# An Antibody Fv against a PhoP Family Transcriptional Regulator

Target, PhoP family transcriptional regulator from Nocardioides: MLKVQDVRLDPHERKVWRGDREIRLSRKEFDLLHALMARAGLVVTRAELMEDVWDTTFWTSSKTIDVHLGWLRRKLDDDPRKPRLITTLRGHGLRFETSAETT

Starting design, VH and VL, each numbered sequentially along its chain: VH: EVQLQQSGTVLARPGASVKMSCKASGYIFTGDKVHWVKQRPGQGLEWIGTIFPIEGIISYNQKFKGKAKLTAVTSASTAYMEVSSLTNEDSAVYYCTRSWRIDGKYIEYWGQGTSVTVSS VL: DVLMTQTPLSLPVSLGDQASISCRSSQSAMNVFGINRLEWYLQKPGQSPKLLIYKASERFSGVPDRFSGSGSGTDFTLKISRVEAEDLGVYYCFQGRLPKTFGGGTKLEIK

Backbone model:
């Protein structure tokens, strides 16, 4: 069981909660969230995400990640303009924040 | 019983191409990953590439880009590999292998191998 | 590119002995999930490889408990506590991150 802020993720049952509410995720949305929460507070590069979630080193753009991130943020109620959970660090990658106070 | 059945032995001439198959039986082929592995006589194992049809992803070992082409037909439960511009270095046994999870249990199968001999 | 170094290349044993095979990766086999993408295979003459261990230490279904895997990151070990005749063959380690890479093999054989 991973827990960061009020998000809980069970890798065995593949279930996710925000507070008391269970959030239903697609397979890749879950894998993306899992990868970020497993490295909470650290930057996970887009190359690492493509390799470990999508099993490829070939891509022409990171739109696959961005589409899934958008769906994931909506389902987690995480505002992309002022994110409390998942921060995009342009040119570097994504980070699941360990506290709600982000820039 | 789950099996991966590979196509039969190929005798080929230099410069030709060969397309070999890997058919899954005993379960529904869902387009999960299929890996291809080369083994030259008396030598070790070498990963060629992986096809993941359900995600539309193909990953190649850099050494085999342009040499090998991976495809799949999900409705026929069959993966294919084409090796082009054959040389003596392509004489090998080629394996397909597939793995997935059911109810938390890891499952993996290997085909019996396809022997390719390139003769001058 | 990833270099996988197995030692020894040949391992002669008597039946009942413990055997130990080492595998070193030039690059960490651990993915972002904290899972070591490290597998061990046994290939007997004329056969396809058979999976023994995955995730560095998890025994595959039907593999006897005399086989154990250990290690993390770049250094891994396969141990056989009591070698039986059916254990003879060539052992390969395999790192499952990209580019997926096999070790050079270790031949386990009777003295």

All structures here are modelled, and the direction of each binding change is a computational prediction that no measurement has confirmed.

1. The first mutant joins two VL substitutions, N31K in CDR-L1 and R97H in CDR-L3. In the starting design, which is the first incumbent, N31 lies against the target's D52, and R97 forms salt bridges with the target's E51 and D52. For the N31K + R97H variant, the interface with the target is predicted to bind worse, so the incumbent stands. The model gives neither new side chain a dependable placement. Histidine carries less positive charge than arginine, so weaker pairing with the two acids is a plausible cost, but the mutant does not separate R97H from N31K.

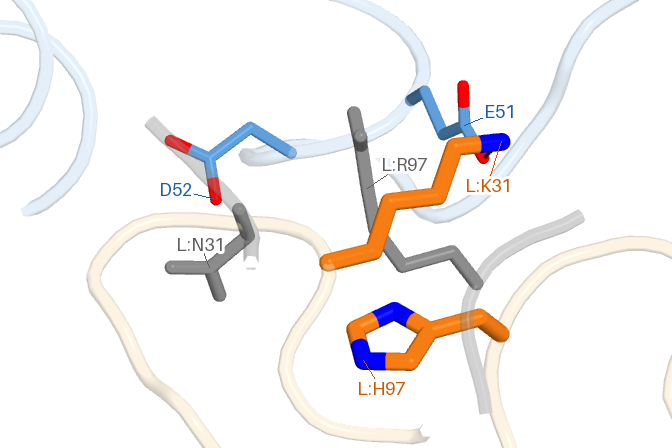
VL N31K and R97H beside the target's E51 and D52, with the old side chains in gray, the new ones in orange and the target's residues in blue. Throughout, dashed lines are the polar contacts of just the one model drawn; the text counts only contacts that most of the models share.

2. The next substitution is VH S59Q, in CDR-H2. The side chain of S59 hydrogen-bonds to the backbone of the target's D55. For the binder in complex with the target, the S59Q variant is predicted to be an affinity-reducing change, and S59 is retained. The new contacts cannot be read with confidence. Glutamine is also polar but considerably larger, so it probably does not fit where the small serine does.

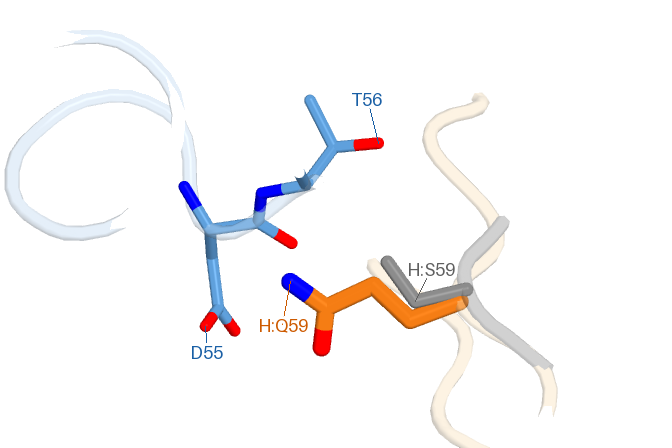
VH S59Q near the target's D55 and T56, with the variant laid onto the earlier design's pose.

3. This mutant pairs VH I57T, in CDR-H2, with VL L98N, in CDR-L3. I57 sits against the target's W54 and T56. L98 makes a backbone hydrogen bond to the target's E51 and rests against E51, D55, T56 and T57. In mutant I57T + L98N, target binding is predicted to be diminished, and the incumbent is unchanged. The modelled pose is again too uncertain to show what replaces these contacts. Both substitutions exchange a hydrophobic side chain for a polar one, which likely weakens the packing, though neither can be blamed separately.

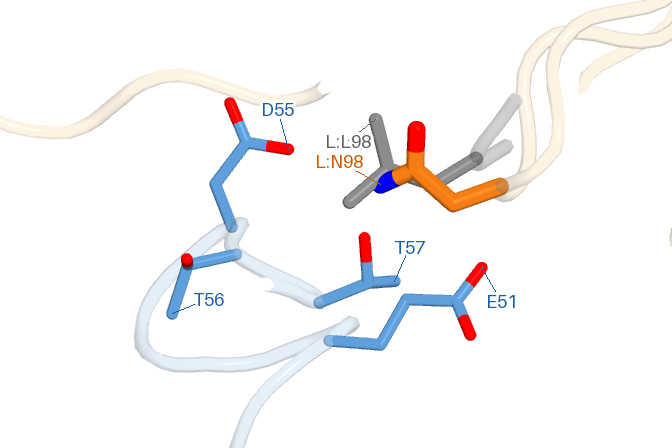
VL L98N near the target's E51, D55, T56 and T57.

4. VL N31D returns to the CDR-L1 position that lies against the target's D52, this time with a side chain of similar size that carries a negative charge. For the N31D variant, the interface with the target is predicted to bind better, and D31 enters the incumbent. D31 keeps the contact with D52. Nearby, the side chain of VL R37 gains a hydrogen bond to the backbone of D52, while R97 loses its salt bridge with E51 and L98 its backbone hydrogen bond to E51. Placing one acid beside another should not help by charge alone, so the contacts leave the gain largely unexplained.

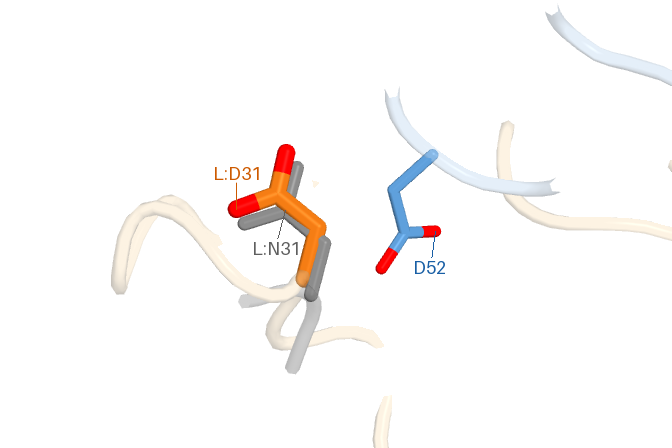
VL N31D beside the target's D52.

5. VH R101N changes CDR-H3, where R101 lies close to the target's R14, one positive charge near another. For the binder in complex with the target, the R101N variant is predicted to be an affinity-enhancing change, and N101 is carried forward. N101 itself has only a slight contact with the target's R27, but its neighbor I102 now rests against R14. Relief from the repulsion between the two arginines is the likely reason.

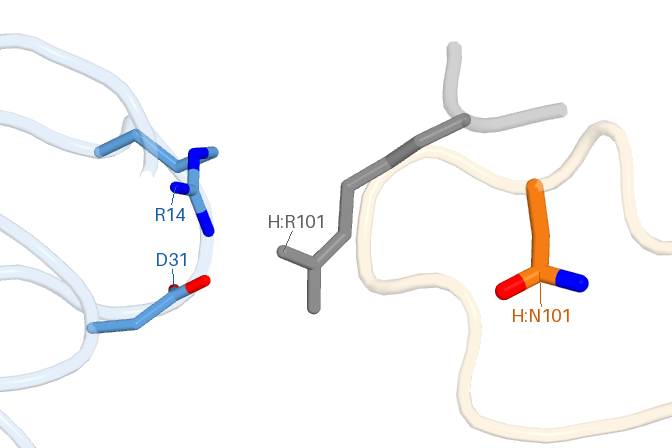
VH R101N near the target's R14 and D31.

6. VH F52L, in CDR-H2, replaces an aromatic side chain with a smaller aliphatic one. F52 has marginal contact with the target's K28 and W54. In mutant F52L, target binding is predicted to be preserved at about the same level, so F52 stays in the incumbent. L52 settles against W54, while VL V32 loses its contact with the target's V44. Both residues are hydrophobic, and the small gain and loss may simply offset each other.

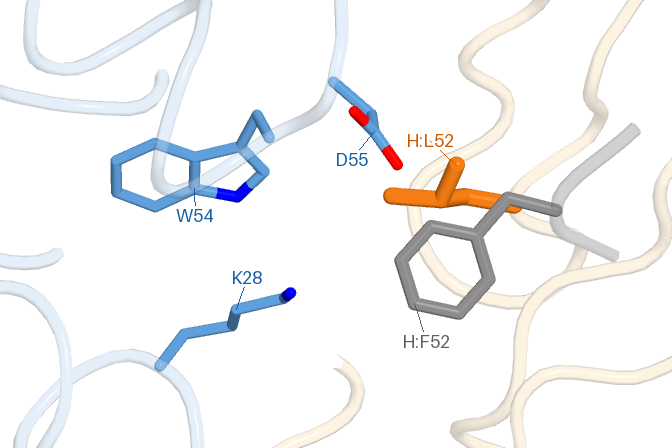
VH F52L near the target's K28, W54 and D55.

7. Two VL substitutions come together here, I35T in CDR-L1 and E58N in CDR-L2. Neither I35 nor E58 has a lasting contact with the target. For the I35T + E58N variant, the interface with the target is predicted to bind no differently, to a close approximation, and neither substitution is kept. T35 and N58 also stay clear of the target, which fits the flat result.

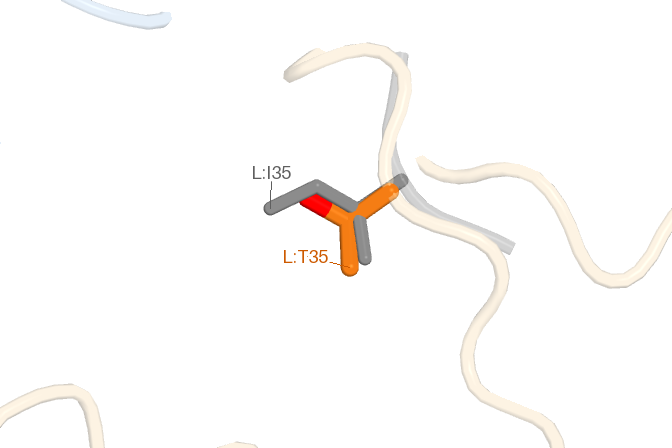
VL I35T, with no target residue close enough to be drawn.

8. This mutant combines VH F52L with VH I102G, in CDR-H3. In the incumbent, F52 only grazes the target's K28 and W54, and I102 rests against the target's R14. For the binder in complex with the target, the F52L + I102G variant is predicted to be an affinity-enhancing change, and both substitutions are carried forward. L52 now lies against W54 and D55. G102 has only slight contacts with R27, K28 and D31, but VH W100 moves onto R14 and R27, and VH G31 gains a backbone hydrogen bond to R27. F52L alone is predicted to be neutral, so the gain depends on I102G, perhaps because the smaller residue leaves room for the tryptophan.

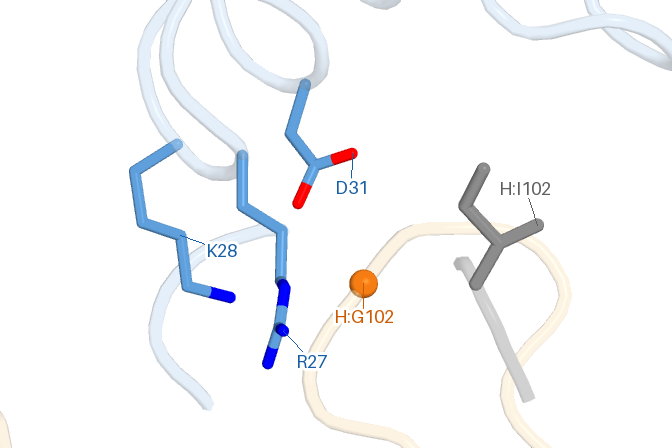
VH I102G near the target's R27, K28 and D31, with the old binder laid onto the new pose.

9. VH S99G lies in CDR-H3, next to W100. S99 has no persistent contact with the target. In mutant S99G, target binding is predicted to be diminished, and S99 remains. G99 does not reach the target either, but W100 leaves R14 and R27, and L52 leaves W54. A new salt bridge from VH D32 to R27 and a contact between VH N101 and R27 do not appear to compensate. Glycine is more flexible than serine, which may make the loop less able to hold W100 in place.

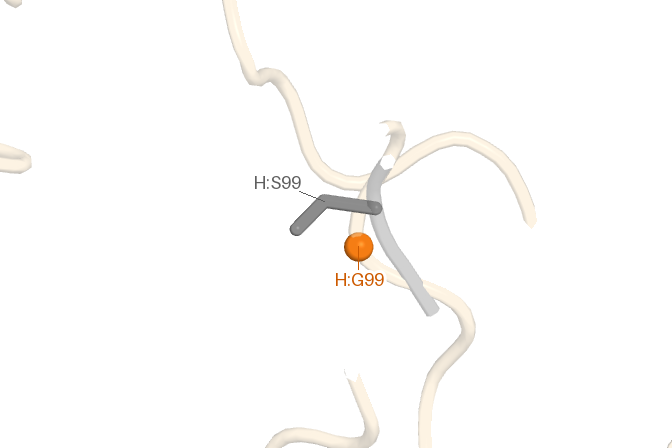
VH S99G, with no target residue close enough to be drawn.

10. VH K105E reverses a charge in CDR-H3. The side chain of K105 hydrogen-bonds to the backbone of the target's D52, although it also lies near the like-charged K28. For the K105E variant, the interface with the target is predicted to bind worse, so K105 stays. E105 sits close to the target's D55, negative beside negative, which is the likely cost. W100 loses R27 and L52 loses W54, despite new hydrogen bonds from VH T30 to R27 and VL R37 to D52.

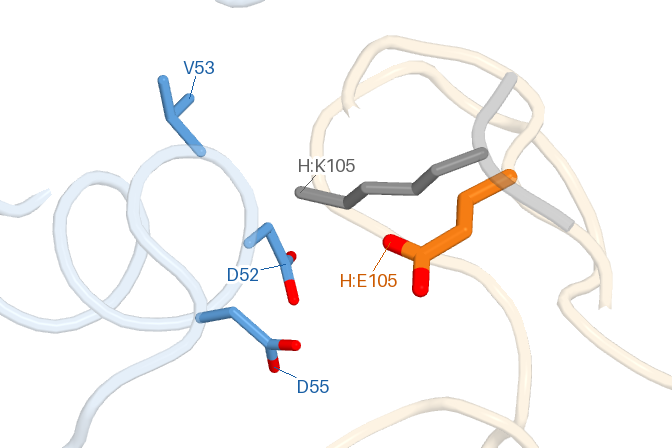
VH K105E near the target's D52, V53 and D55.

11. VH V34T, in CDR-H1, swaps a hydrophobic side chain for a polar one of similar size. V34 makes no stable contact with the target. For the binder in complex with the target, the V34T variant is predicted to be an affinity-reducing change, and V34 is retained. T34 is equally remote, but L52 loses W54 and VL F33 loses D52, while D32 gains a salt bridge with R27. The polar group probably disturbs packing within the antibody.

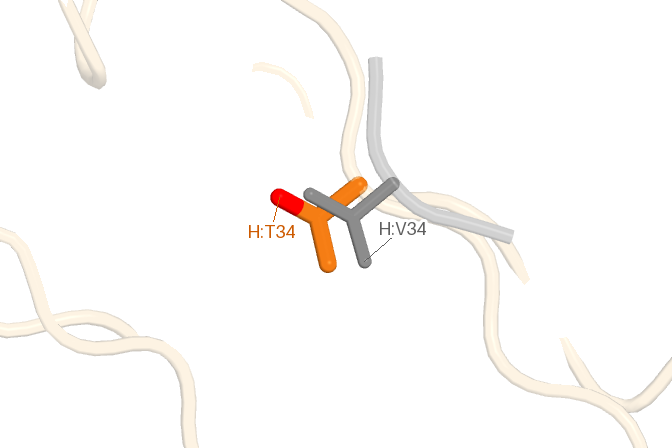
VH V34T, with no target residue close enough to be drawn.

12. VH T30N exchanges one polar residue of CDR-H1 for another. T30 has no consistent contact with the target. In mutant T30N, target binding is predicted to be preserved, roughly unchanged, and the incumbent keeps T30. N30 finds no firm contact either, in line with so mild a substitution.

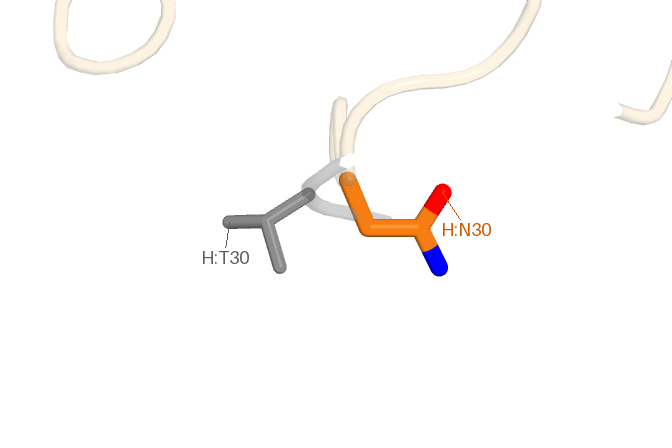
VH T30N, with no target residue close enough to be drawn.

13. T30N now comes with VH F29S, its neighbor in CDR-H1. Neither F29 nor T30 holds a contact with the target. For the F29S + T30N variant, the interface with the target is predicted to bind worse, and neither substitution is kept. N30 touches R27 only lightly, while W100 loses R14 and R27, and N101 loses its hydrogen bond to K28. Since T30N alone is predicted to be neutral, suspicion falls on F29S, where the loss of a large hydrophobic side chain may unsettle the loop.

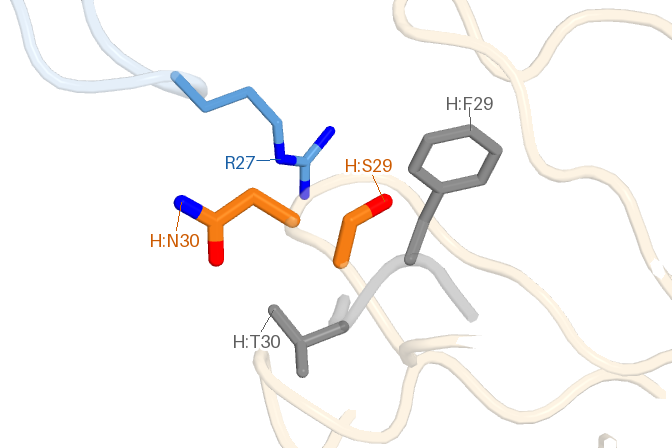
VH F29S and T30N near the target's R27, with the old binder laid onto the new pose.

14. VH I54G, in CDR-H2, is joined by VH Y106R, in CDR-H3. Both original residues lie away from the target. For the binder in complex with the target, the I54G + Y106R variant is predicted to be an affinity-reducing change, so the incumbent stands. The new residues make no direct contact of note, but VH D103 loses its salt bridge with R14 and its backbone hydrogen bond to D31. S59 gains a hydrogen bond to T56. Lost hydrophobic bulk may contribute, but the two substitutions remain unseparated.

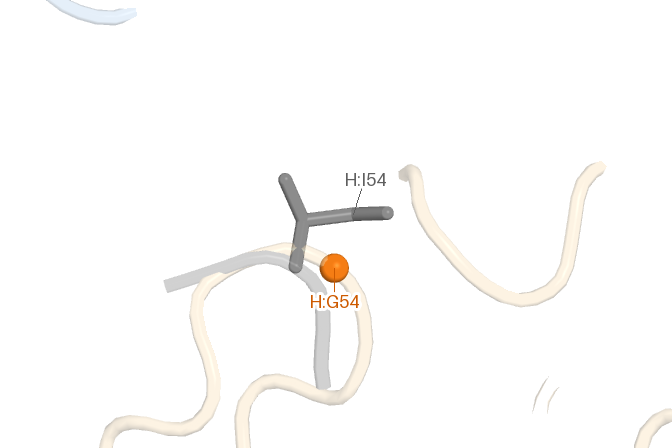
VH I54G, with no target residue close enough to be drawn.

15. Y106R appears again, now with V34T. Both V34 and Y106 sit back from the target. In mutant V34T + Y106R, target binding is predicted to be diminished, and both original residues stay. L52 loses W54, and D103 loses its backbone hydrogen bond to D31, against gains from D32 to R27 and S59 to T56. V34T is unfavorable by itself in the predictions, so it may account for the result; the share due to Y106R is unknown.

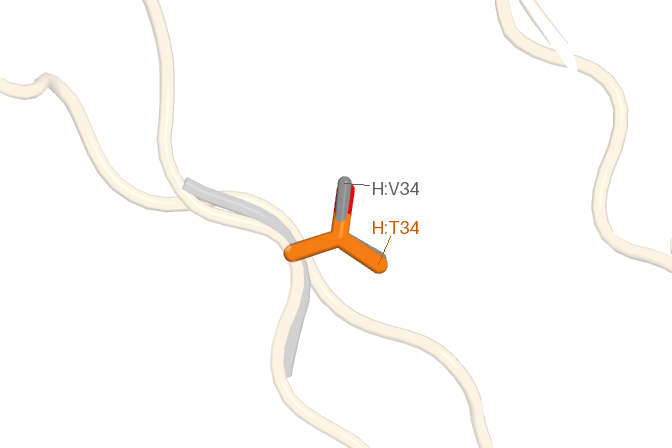
VH V34T, with no target residue close enough to be drawn.

16. VH K105E is tried once more, together with VL E58N. K105 still reaches the backbone of D52, and E58 has no settled contact. For the K105E + E58N variant, the interface with the target is predicted to bind no differently, or nearly so, and the incumbent is unchanged. E105 again lies near D55, F33 loses D52, and N101 gains a backbone hydrogen bond to R27. Removing the negative charge of E58 may offset some of the cost of K105E, but the contacts do not establish this.

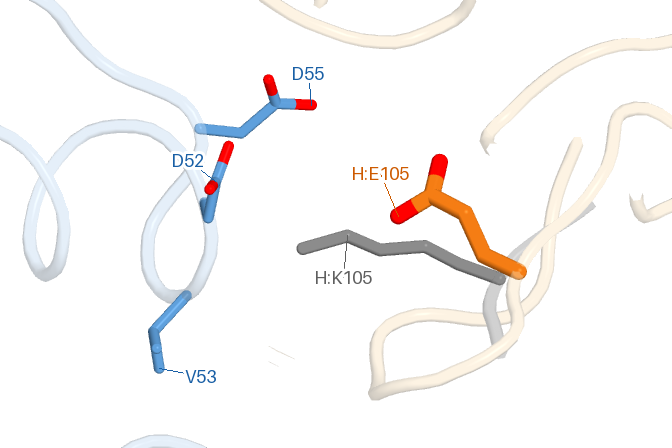
VH K105E near the target's D52, V53 and D55.

17. VH W100F, in CDR-H3, is paired with VL D31N, which restores the original CDR-L1 residue. W100 lies against R14 and R27, and D31 against D52. For the binder in complex with the target, the W100F + D31N variant is predicted to be a strongly affinity-reducing change, and neither substitution is adopted. N31 keeps its contact with D52, but F100 has none that lasts. L52 also loses W54, and D103 loses contacts with D31 and H34. The smaller phenylalanine probably cannot span the two arginines, though D31N may share the blame.

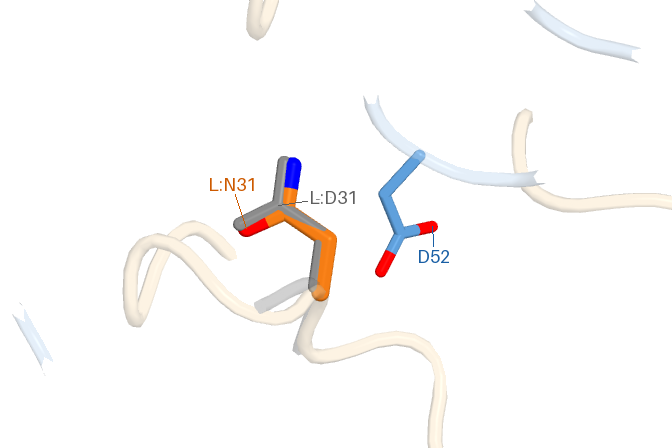
VL D31N beside the target's D52.

18. VH L52F restores the original CDR-H2 aromatic, alongside VH G102K in CDR-H3. L52 lies against W54 and D55, while G102 lightly meets R27, K28 and D31. In mutant L52F + G102K, target binding is predicted to be diminished, and L52 and G102 stay. F52 shifts to K28, and K102 makes only a weak contact with R27. W100 loses both arginines, and G31 loses its hydrogen bond to R27. A lysine brought near R27 likely adds repulsion, but the separate effects are not resolved.

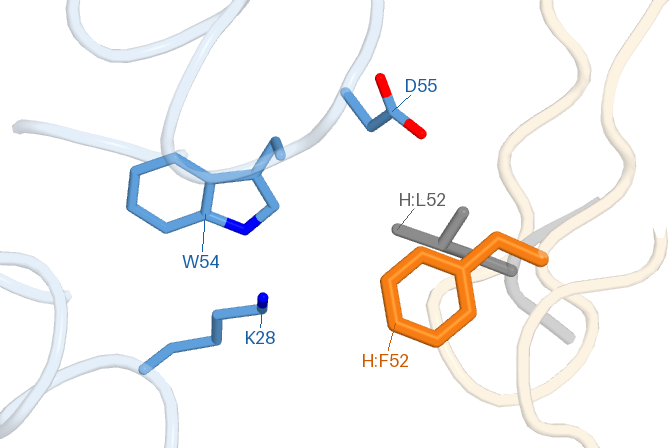
VH L52F near the target's K28, W54 and D55.

The overall best is the mutant formed in trial 8, which carries VL N31D and VH R101N, F52L and I102G. It is predicted to bind far better than the starting design.

Final design, VH and VL: VH: EVQLQQSGTVLARPGASVKMSCKASGYIFTGDKVHWVKQRPGQGLEWIGTILPIEGIISYNQKFKGKAKLTAVTSASTAYMEVSSLTNEDSAVYYCTRSWNGDGKYIEYWGQGTSVTVSS VL: DVLMTQTPLSLPVSLGDQASISCRSSQSAMDVFGINRLEWYLQKPGQSPKLLIYKASERFSGVPDRFSGSGSGTDFTLKISRVEAEDLGVYYCFQGRLPKTFGGGTKLEIK

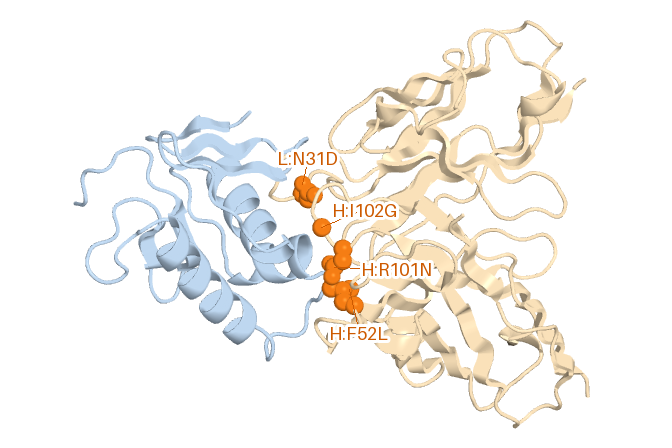
The whole final complex, with the target in pale blue, the binder in pale orange and the side chains that differ from the start as orange spheres.

This target presents a basic patch, R14, R27 and K28, beside an acidic stretch, E51, D52 and D55, with W54 and T56 close by. Against the basic patch, the predictions favor a tryptophan at VH 100, a small residue at VH 102 and no added positive charge: R101 gives way to asparagine, and lysine at 102 fares badly, although only alongside L52F. VH D103 complements R14 in the model but is never varied.

Against the acidic stretch, the predictions favor positive charge at VL 97 and, more tentatively, at VH 105, where glutamate is unfavorable alone but about neutral with E58N. VH K33 and VL K100 pair with D55 in the model and remain untested. VL 31 is the exception, preferring aspartate to asparagine for reasons the contacts do not show. VH 59 calls for a small polar side chain, while VH 57 and VL 98 appear to need hydrophobic ones, though they are tested only together. VH 52 accepts leucine or phenylalanine, at least before the change at 102.

The residues behind the interface also matter. The predictions advise against V34T and S99G, and probably against F29S, even though none of these positions holds the target directly.